# Mutating a nanobody against a cyanobacterial mobile element protein

A glutamine sits at the heart of this site on a mobile element protein from Cyanophyceae. It shares a helix with a leucine and a methionine, near a phenylalanine and a stretch rich in glutamate. Every structure and binding effect described here was computed, and none was tested by experiment.

Target sequence: MLKKNWKTEELIENWTLIPSELELVNQKREANKIGFVVFLKYFQLMAHFPDYPSEIPEQVIAYISNQLNISPKTYFDYNWQGRSAKAYRVEIRILFNFKIATLEDCSTISDWLIAEIIQGRAKI

Starting nanobody: EVQLVESGGGLVQAGDSLRLSCTASGRTSNIRSTAWFRQAPGKEREFVSVIRPSSGSTDYADSVRGRFSISADSAKNTVYLQMNSLKPEDTAVYYCAVRAGFRRSRSVSEARYVHWGQGTQVTVSS

Computed backbone of the complex, before any changes:
Amino acid sequence: MLKKNWKTEELIENWTLIPSELELVNQKREANKIGFVVFLKYFQLMAHFPDYPSEIPEQVIAYISNQLNISPKTYFDYNWQGRSAKAYRVEIRILFNFKIATLEDCSTISDWLIAEIIQGRAKI
Amino acid sequence: EVQLVESGGGLVQAGDSLRLSCTASGRTSNIRSTAWFRQAPGKEREFVSVIRPSSGSTDYADSVRGRFSISADSAKNTVYLQMNSLKPEDTAVYYCAVRAGFRRSRSVSEARYVHWGQGTQVTVSS
């Protein structure tokens, strides 16, 4: 469960898009962009997806909305049970299962093996 | 959801030892690191020590390196902080916290720790 209040440094640390993330977001329909960012950044932070839209504080939605210059209304209208939401959760789960953590940050041997697959050292 | 309960705090004299415990319950399989932080009166909360349960790797703040030792008992879902040669400067509320998600840098950022215990008071008299 996310906390309700976020300091500026916490918003920057956890809810700011880097260039590679922004590229992924830019590929999505405008109506879906804030929802996708919520799934992406929440999963990065929690290693699972949020259960319902209201779990995300309005402060966080406003921060994402301002970053993208998109109305926060698109988030509140987003269908979390729709085809795109299901597909995005699959996409994000695959991304982080194959994303390379540094060797010092790997938490299990399976994280290391996934990095080997993504780097092309073993068949996917 | 992960719940954390700290224990083992108390009042001791300089030079004494204490062992703090942090017991986790709930979705503990998602824990990627467990850290101790402390906050002395009137000061900002500061990093003390971290352990990564999968690798067993540990790290310490310079102020406690060589005196404090962090360890884990995965069967009990418990992380310990052994504090030796305690000094009055170690007086603080000690918090355990867990990171479930992925790191964005090597540094131990408090902002990445999503579950926190209630804290346990350690007071070291001279």

Numbering runs sequentially along each chain, without an antibody scheme. The starting binder, the first lead, relied mostly on CDR3. Its G101 and F102 made backbone hydrogen bonds with target L45 and Q44, respectively, and its V114 rested on target L45 and M46.

## R32Y, S54Q and R112K

Binder R32 in CDR1 and S54 in CDR2 had no steady target contacts. R112 in CDR3 lay against target E13 and L45 and hydrogen-bonded to N14 and the Q44 backbone. According to the structural model, the three mutations decreased binding.

No reliable pose emerged. Lysine keeps arginine's charge but may not bridge as many partners, although the other mutations could also have been responsible.

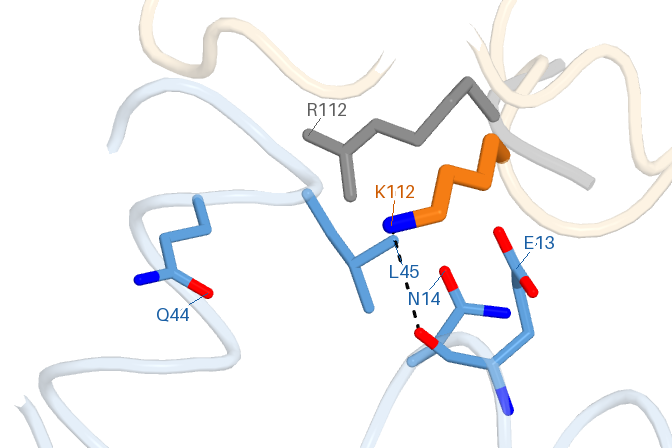
R112K beside target E13, N14, Q44 and L45, with the old side chain gray, the new one orange and target residues blue. Only one of the repeated predictions is pictured each time, with dashes for its possible hydrogen bonds; only those that persist from model to model count as bonds in the text.

## R52Y, S109E and A111Y

Binder R52 in CDR2 grazed target E104, and S109 in CDR3 grazed E13. A111, also in CDR3, sat against target E10 and E13, its backbone hydrogen-bonded to N14. With these mutations introduced, binding was predicted to weaken.

The variant could not be placed with confidence. An added glutamate and a bulky ring both seemed poor matches for a close approach to an acidic helix.

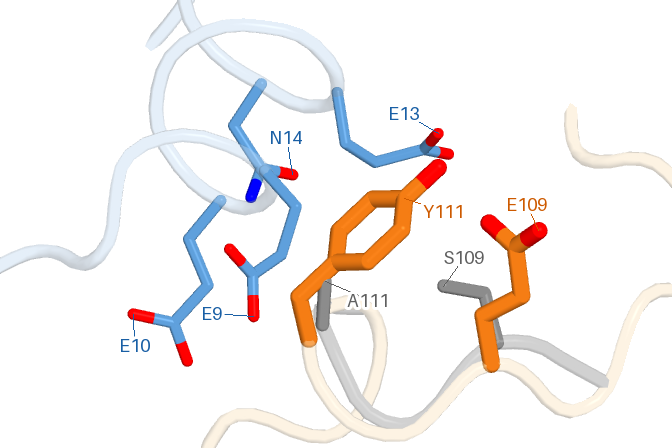
A111Y and S109E near target E9, E10, E13 and N14, with the variant laid onto the earlier pose.

## A100V, R103G and A111S

All three positions lay in CDR3. Binder A100 brushed target L45, M46 and A47, R103 leaned on D105, and A111 met E10, E13 and N14. Checked in silico, the combination looked like an upgrade and became the current lead.

The pose shifted. V100 packed against target M46, G103 only skimmed Q44, and S111 stayed on E10 while hydrogen-bonding to E13 and N14. Binder S109 gained a hydrogen bond and R112 a salt bridge to target E13, and framework E44 paired with target K7. Binder R104 lost its contacts with target E13 and Q44, but also left the like charge of K41. Better nonpolar packing and a small hydroxyl facing the acidic helix plausibly helped, though no mutation was isolated.

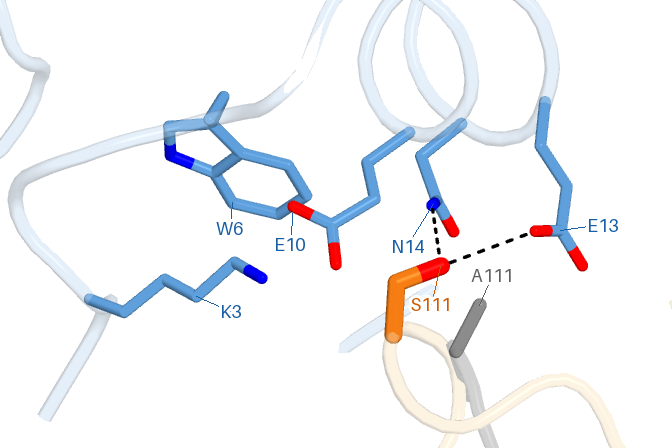
A111S among target K3, W6, E10, E13 and N14.

## R32N, G101M and R112N

Binder R32 had no lasting contact, while G101 in CDR3 bonded backbone to backbone with target L45. R112 packed on target E13, forming a salt bridge and a hydrogen bond to its backbone. For this variant, predicted affinity fell far below that of the current lead.

No dependable pose was found. Methionine may have crowded the backbone pairing, and asparagine at 112 lacked arginine's reach and charge.

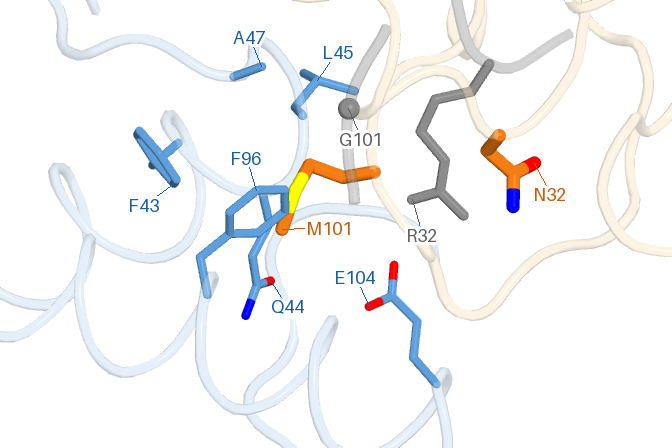
G101M and R32N with target F43, Q44, L45, A47, F96 and E104.

## I31F, S54N and S107T

Binder I31 in CDR1 and S54 in CDR2 held no steady contacts, and S107 in CDR3 hydrogen-bonded to target E13. Computationally, this variant bound favorably compared with the current lead and replaced it.

The pose moved, and binder R112 regained a hydrogen bond to target N14. F31 and N54 still had no regular partners, and T107 merely grazed target C106. The mutated residues' own contacts did not explain the gain.

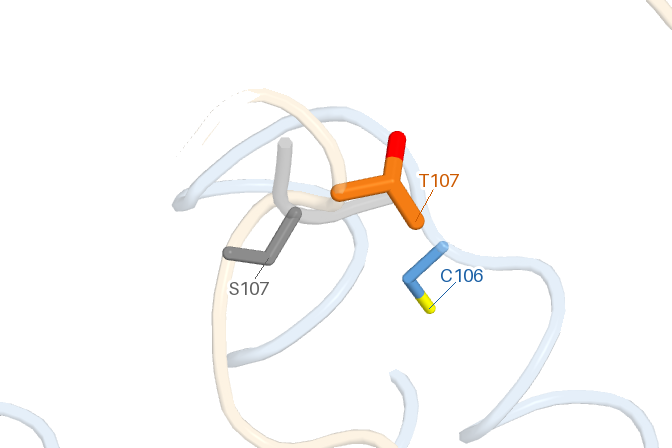
S107T and target C106, with the earlier binder laid onto the variant's pose.

## F102S, G103Y and R112Y

Binder F102 nestled against target F43, Q44, A47 and F96, with its backbone bonded to that of Q44. G103 skimmed target L103, and R112 lay on E13 and hydrogen-bonded to N14. Predicted affinity after these mutations was sharply reduced.

The model gave no trustworthy pose. Serine probably left a largely nonpolar patch uncovered, while the tyrosines removed glycine's flexibility and arginine's charge.

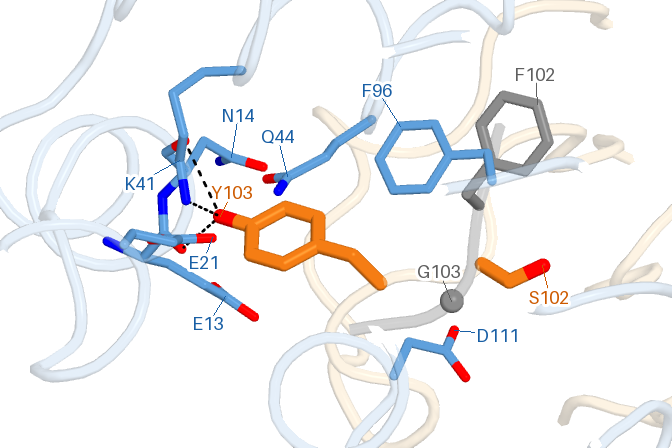
F102S and G103Y with target E13, N14, K41, Q44 and F96.

## S109G

The serine at binder position 109 hydrogen-bonded to target E13. According to the model, replacing it with glycine decreased binding.

G109 made only glancing contact with E13. Binder R106 picked up a salt bridge to that glutamate, which evidently did not compensate. This single mutation suggested that the hydroxyl mattered, although glycine may also have loosened the loop.

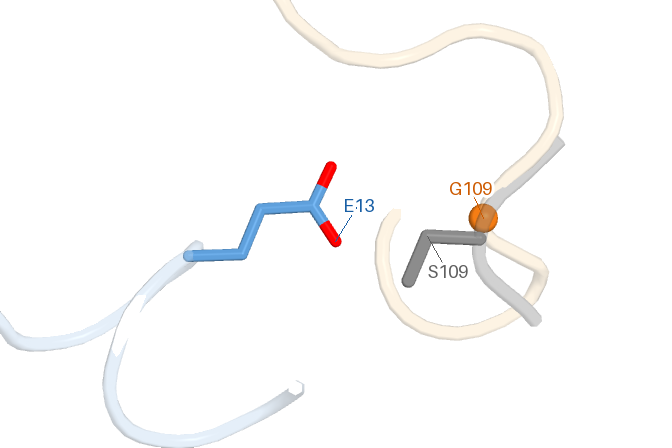
S109G beside target E13.

## V100I, F102R and G103L

Binder V100 rested on target M46 and A47, F102 covered the patch around Q44 and F96, and G103 lightly touched L103. With these mutations in the binder, binding was expected to weaken greatly.

No convincing pose remained. Burying arginine's charge against a nonpolar surface was one likely cost, and added bulk at 100 and 103 could have been another.

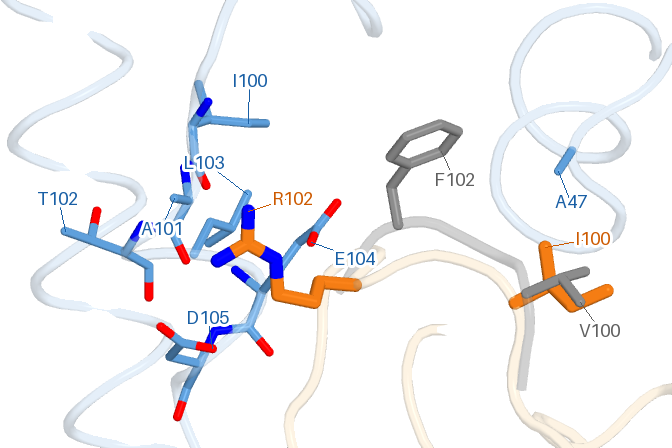
F102R and V100I near target A47, I100, L103 and E104, with the variant laid onto the earlier pose.

## F102K, R104N and R112T

Binder F102 packed around target Q44 and F96, and R112 engaged E13 and N14. R104 in CDR3 only brushed target I18, L103, W112 and E116. In silico, the variant looked like a major downgrade.

In a shifted pose, K102 kept the backbone bond to target Q44 but packed only on F96. N104 and T112 made faint contacts, and binder S111 lost its hydrogen bond to target E13. The backbone pairing apparently could not make up for thinner side-chain contacts.

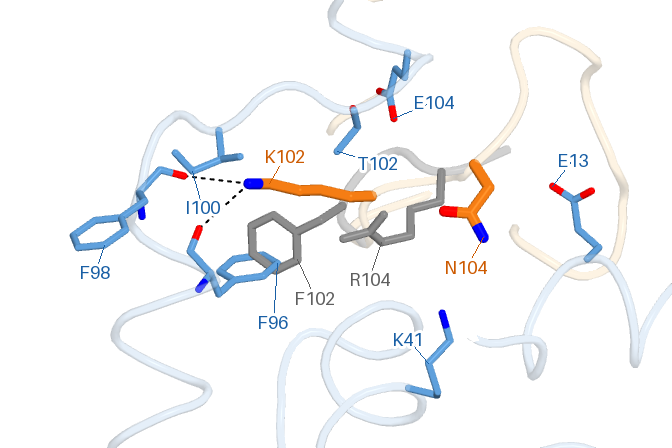
F102K and R104N with target E13, K41, F96, I100 and E104.

## V100R, R104G and R112L

Binder V100 lay on target M46 and A47, R104 had only marginal contacts, and R112 touched E13 and bonded to N14. Modelled affinity for this variant dropped steeply relative to the current lead.

Its pose was unresolved. The mutations put a charge at a nonpolar contact and a hydrocarbon at a polar one, and either mismatch might have sufficed.

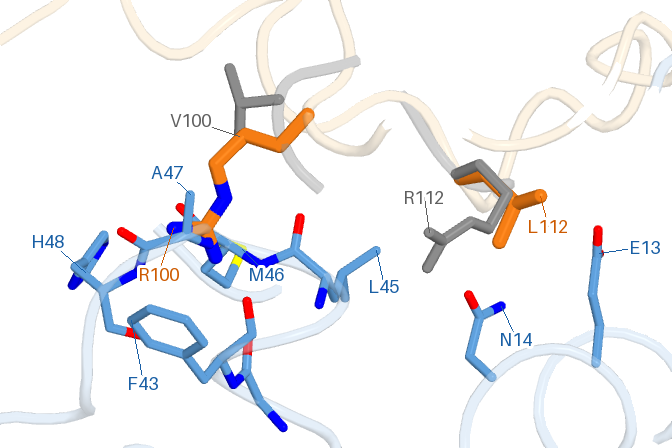
R112L and V100R near target E13, N14, L45, M46 and A47, with the variant laid onto the earlier pose.

## S111I

Binder S111 sat against target E10 and hydrogen-bonded to E13 and N14. Computationally, the isoleucine variant bound far less favorably than the current lead.

This mutation alone left no reliable pose. Isoleucine has no hydroxyl, and its branched side chain was probably too large for the space against the helix.

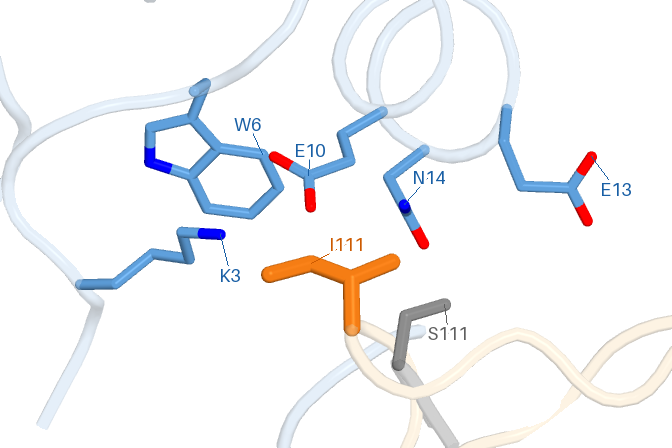
S111I among target K3, W6, E10, E13 and N14.

## R32K, F102T and S111N

Binder R32 lacked a steady partner, F102 covered target F43, Q44, A47 and F96, and S111 bonded to E13 and N14. Computed affinity after these mutations was much reduced.

The complex could not be modelled with confidence. Threonine offered little nonpolar surface at 102, and asparagine, though polar, may have been too big at 111.

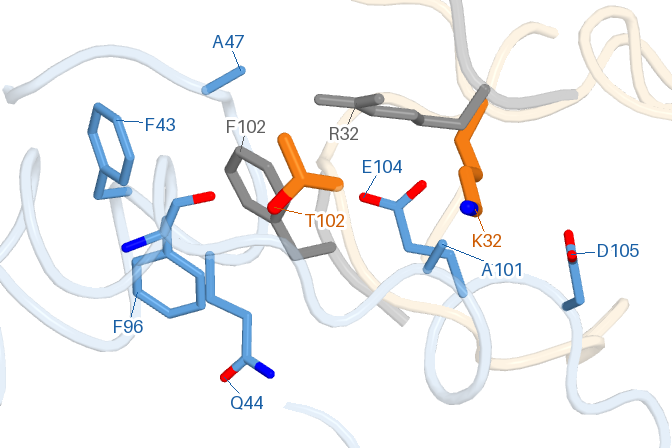
F102T and R32K near target F43, Q44, A47, F96 and E104, with the variant laid onto the earlier pose.

## V100A, G103R and S111A

These mutations restored three starting residues. Binder V100 had packed on target M46 and A47, G103 had grazed L103, and S111 had bonded to E13 and N14. According to the model, the reversal greatly decreased binding.

No dependable pose survived. The result supported the value of V100, G103 and S111 as a group, without separating their contributions.

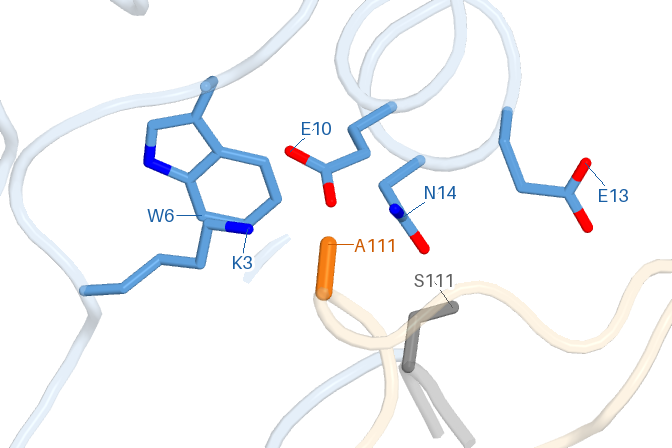
S111A among target K3, W6, E10, E13 and N14.

## V100P, R104F and R112L

Binder V100 contacted target M46 and A47, R104 lay loosely near I18 and L103, and R112 met E13 and N14. With this set introduced, binding was predicted to weaken severely.

The model settled on no credible pose. Proline may have distorted the start of the CDR3 contact segment, and leucine could not reproduce arginine's hydrogen bond.

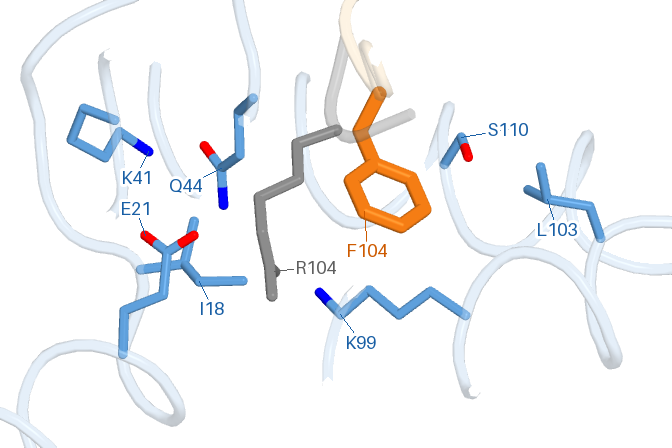
R104F with target I18, E21, K41, Q44, K99 and L103.

## F102L

The ring of binder F102 lay against target F43, Q44, A47 and F96, and its backbone bonded to Q44. Checked in silico, leucine looked like an upgrade, and the variant became the current lead.

In a shifted pose, L102 kept the backbone bond and packed on target Q44, F96, K99 and I100. Binder R32 now touched target I100, binder R99 formed a salt bridge with target E104, and binder R104 packed on target E13. A smaller but still substantial hydrophobic side chain seemed to let the loop seat differently and bring other residues into reach.

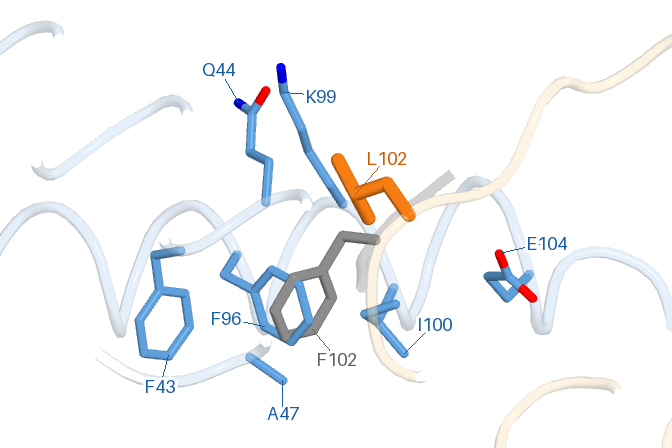
F102L among target F43, Q44, A47, F96, K99, I100 and E104.

## L102A

Binder L102 packed against target Q44, F96, K99 and I100 and held the backbone bond to Q44. For the alanine variant, predicted affinity fell far below that of the current lead.

The pose shifted, and A102 retained only its packing on target F96 and I100. The salt bridge from binder R99 to target E104 disappeared, as did the contact of binder R104 with target E13. A methyl group was probably too small to hold the loop in place.

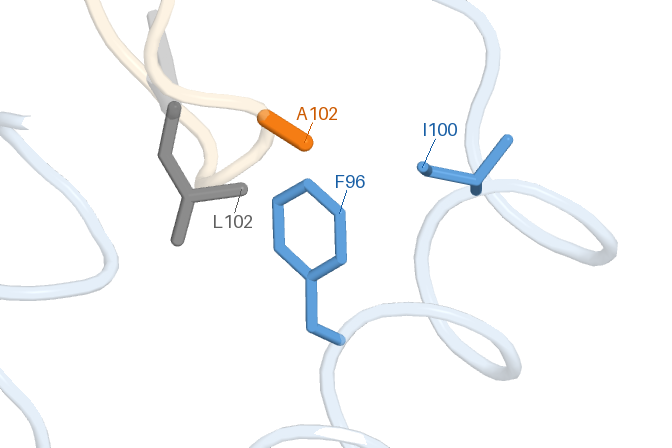
L102A with target F96 and I100, with the earlier binder laid onto the variant's pose.

## What the predictions favor

The best design carried I31F, S54N, A100V, F102L, R103G, S107T and A111S. It had a confidently modelled interface and was predicted to bind far better than the starting nanobody.

Final sequence: EVQLVESGGGLVQAGDSLRLSCTASGRTSNFRSTAWFRQAPGKEREFVSVIRPNSGSTDYADSVRGRFSISADSAKNTVYLQMNSLKPEDTAVYYCAVRVGLGRSRTVSESRYVHWGQGTQVTVSS

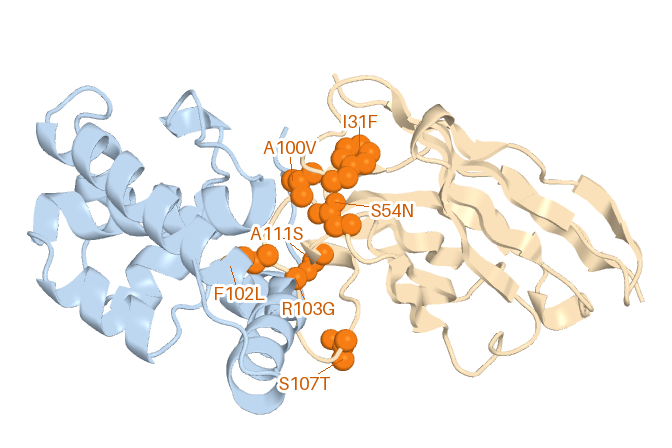
The final complex, with the target pale blue, the binder pale orange and side chains that differ from the start as orange spheres.

The predictions favor a substantial hydrophobic side chain at binder position 102, covering target F96 and I100 while its backbone pairs with Q44. Leucine outperformed both phenylalanine and alanine. Binder V100 and V114 supplied modest nonpolar packing across target L45, M46 and A47, and glycine at 103 bonded through its backbone to target E104.

At the target's acidic helix, the predictions favor small hydrogen-bond donors: S109 for E13, and S111 for E13 and N14. Binder R112 linked target N14 and L45. Salt bridges completed the interface, from binder R52 and R99 to target E104 and from binder E44 to target K7.

The models argue against bulk at 111, losing the serine at 109 and shrinking 102 to alanine. Polar or charged residues at 102 and replacements for R112 also look best avoided, although these were only tried alongside other mutations.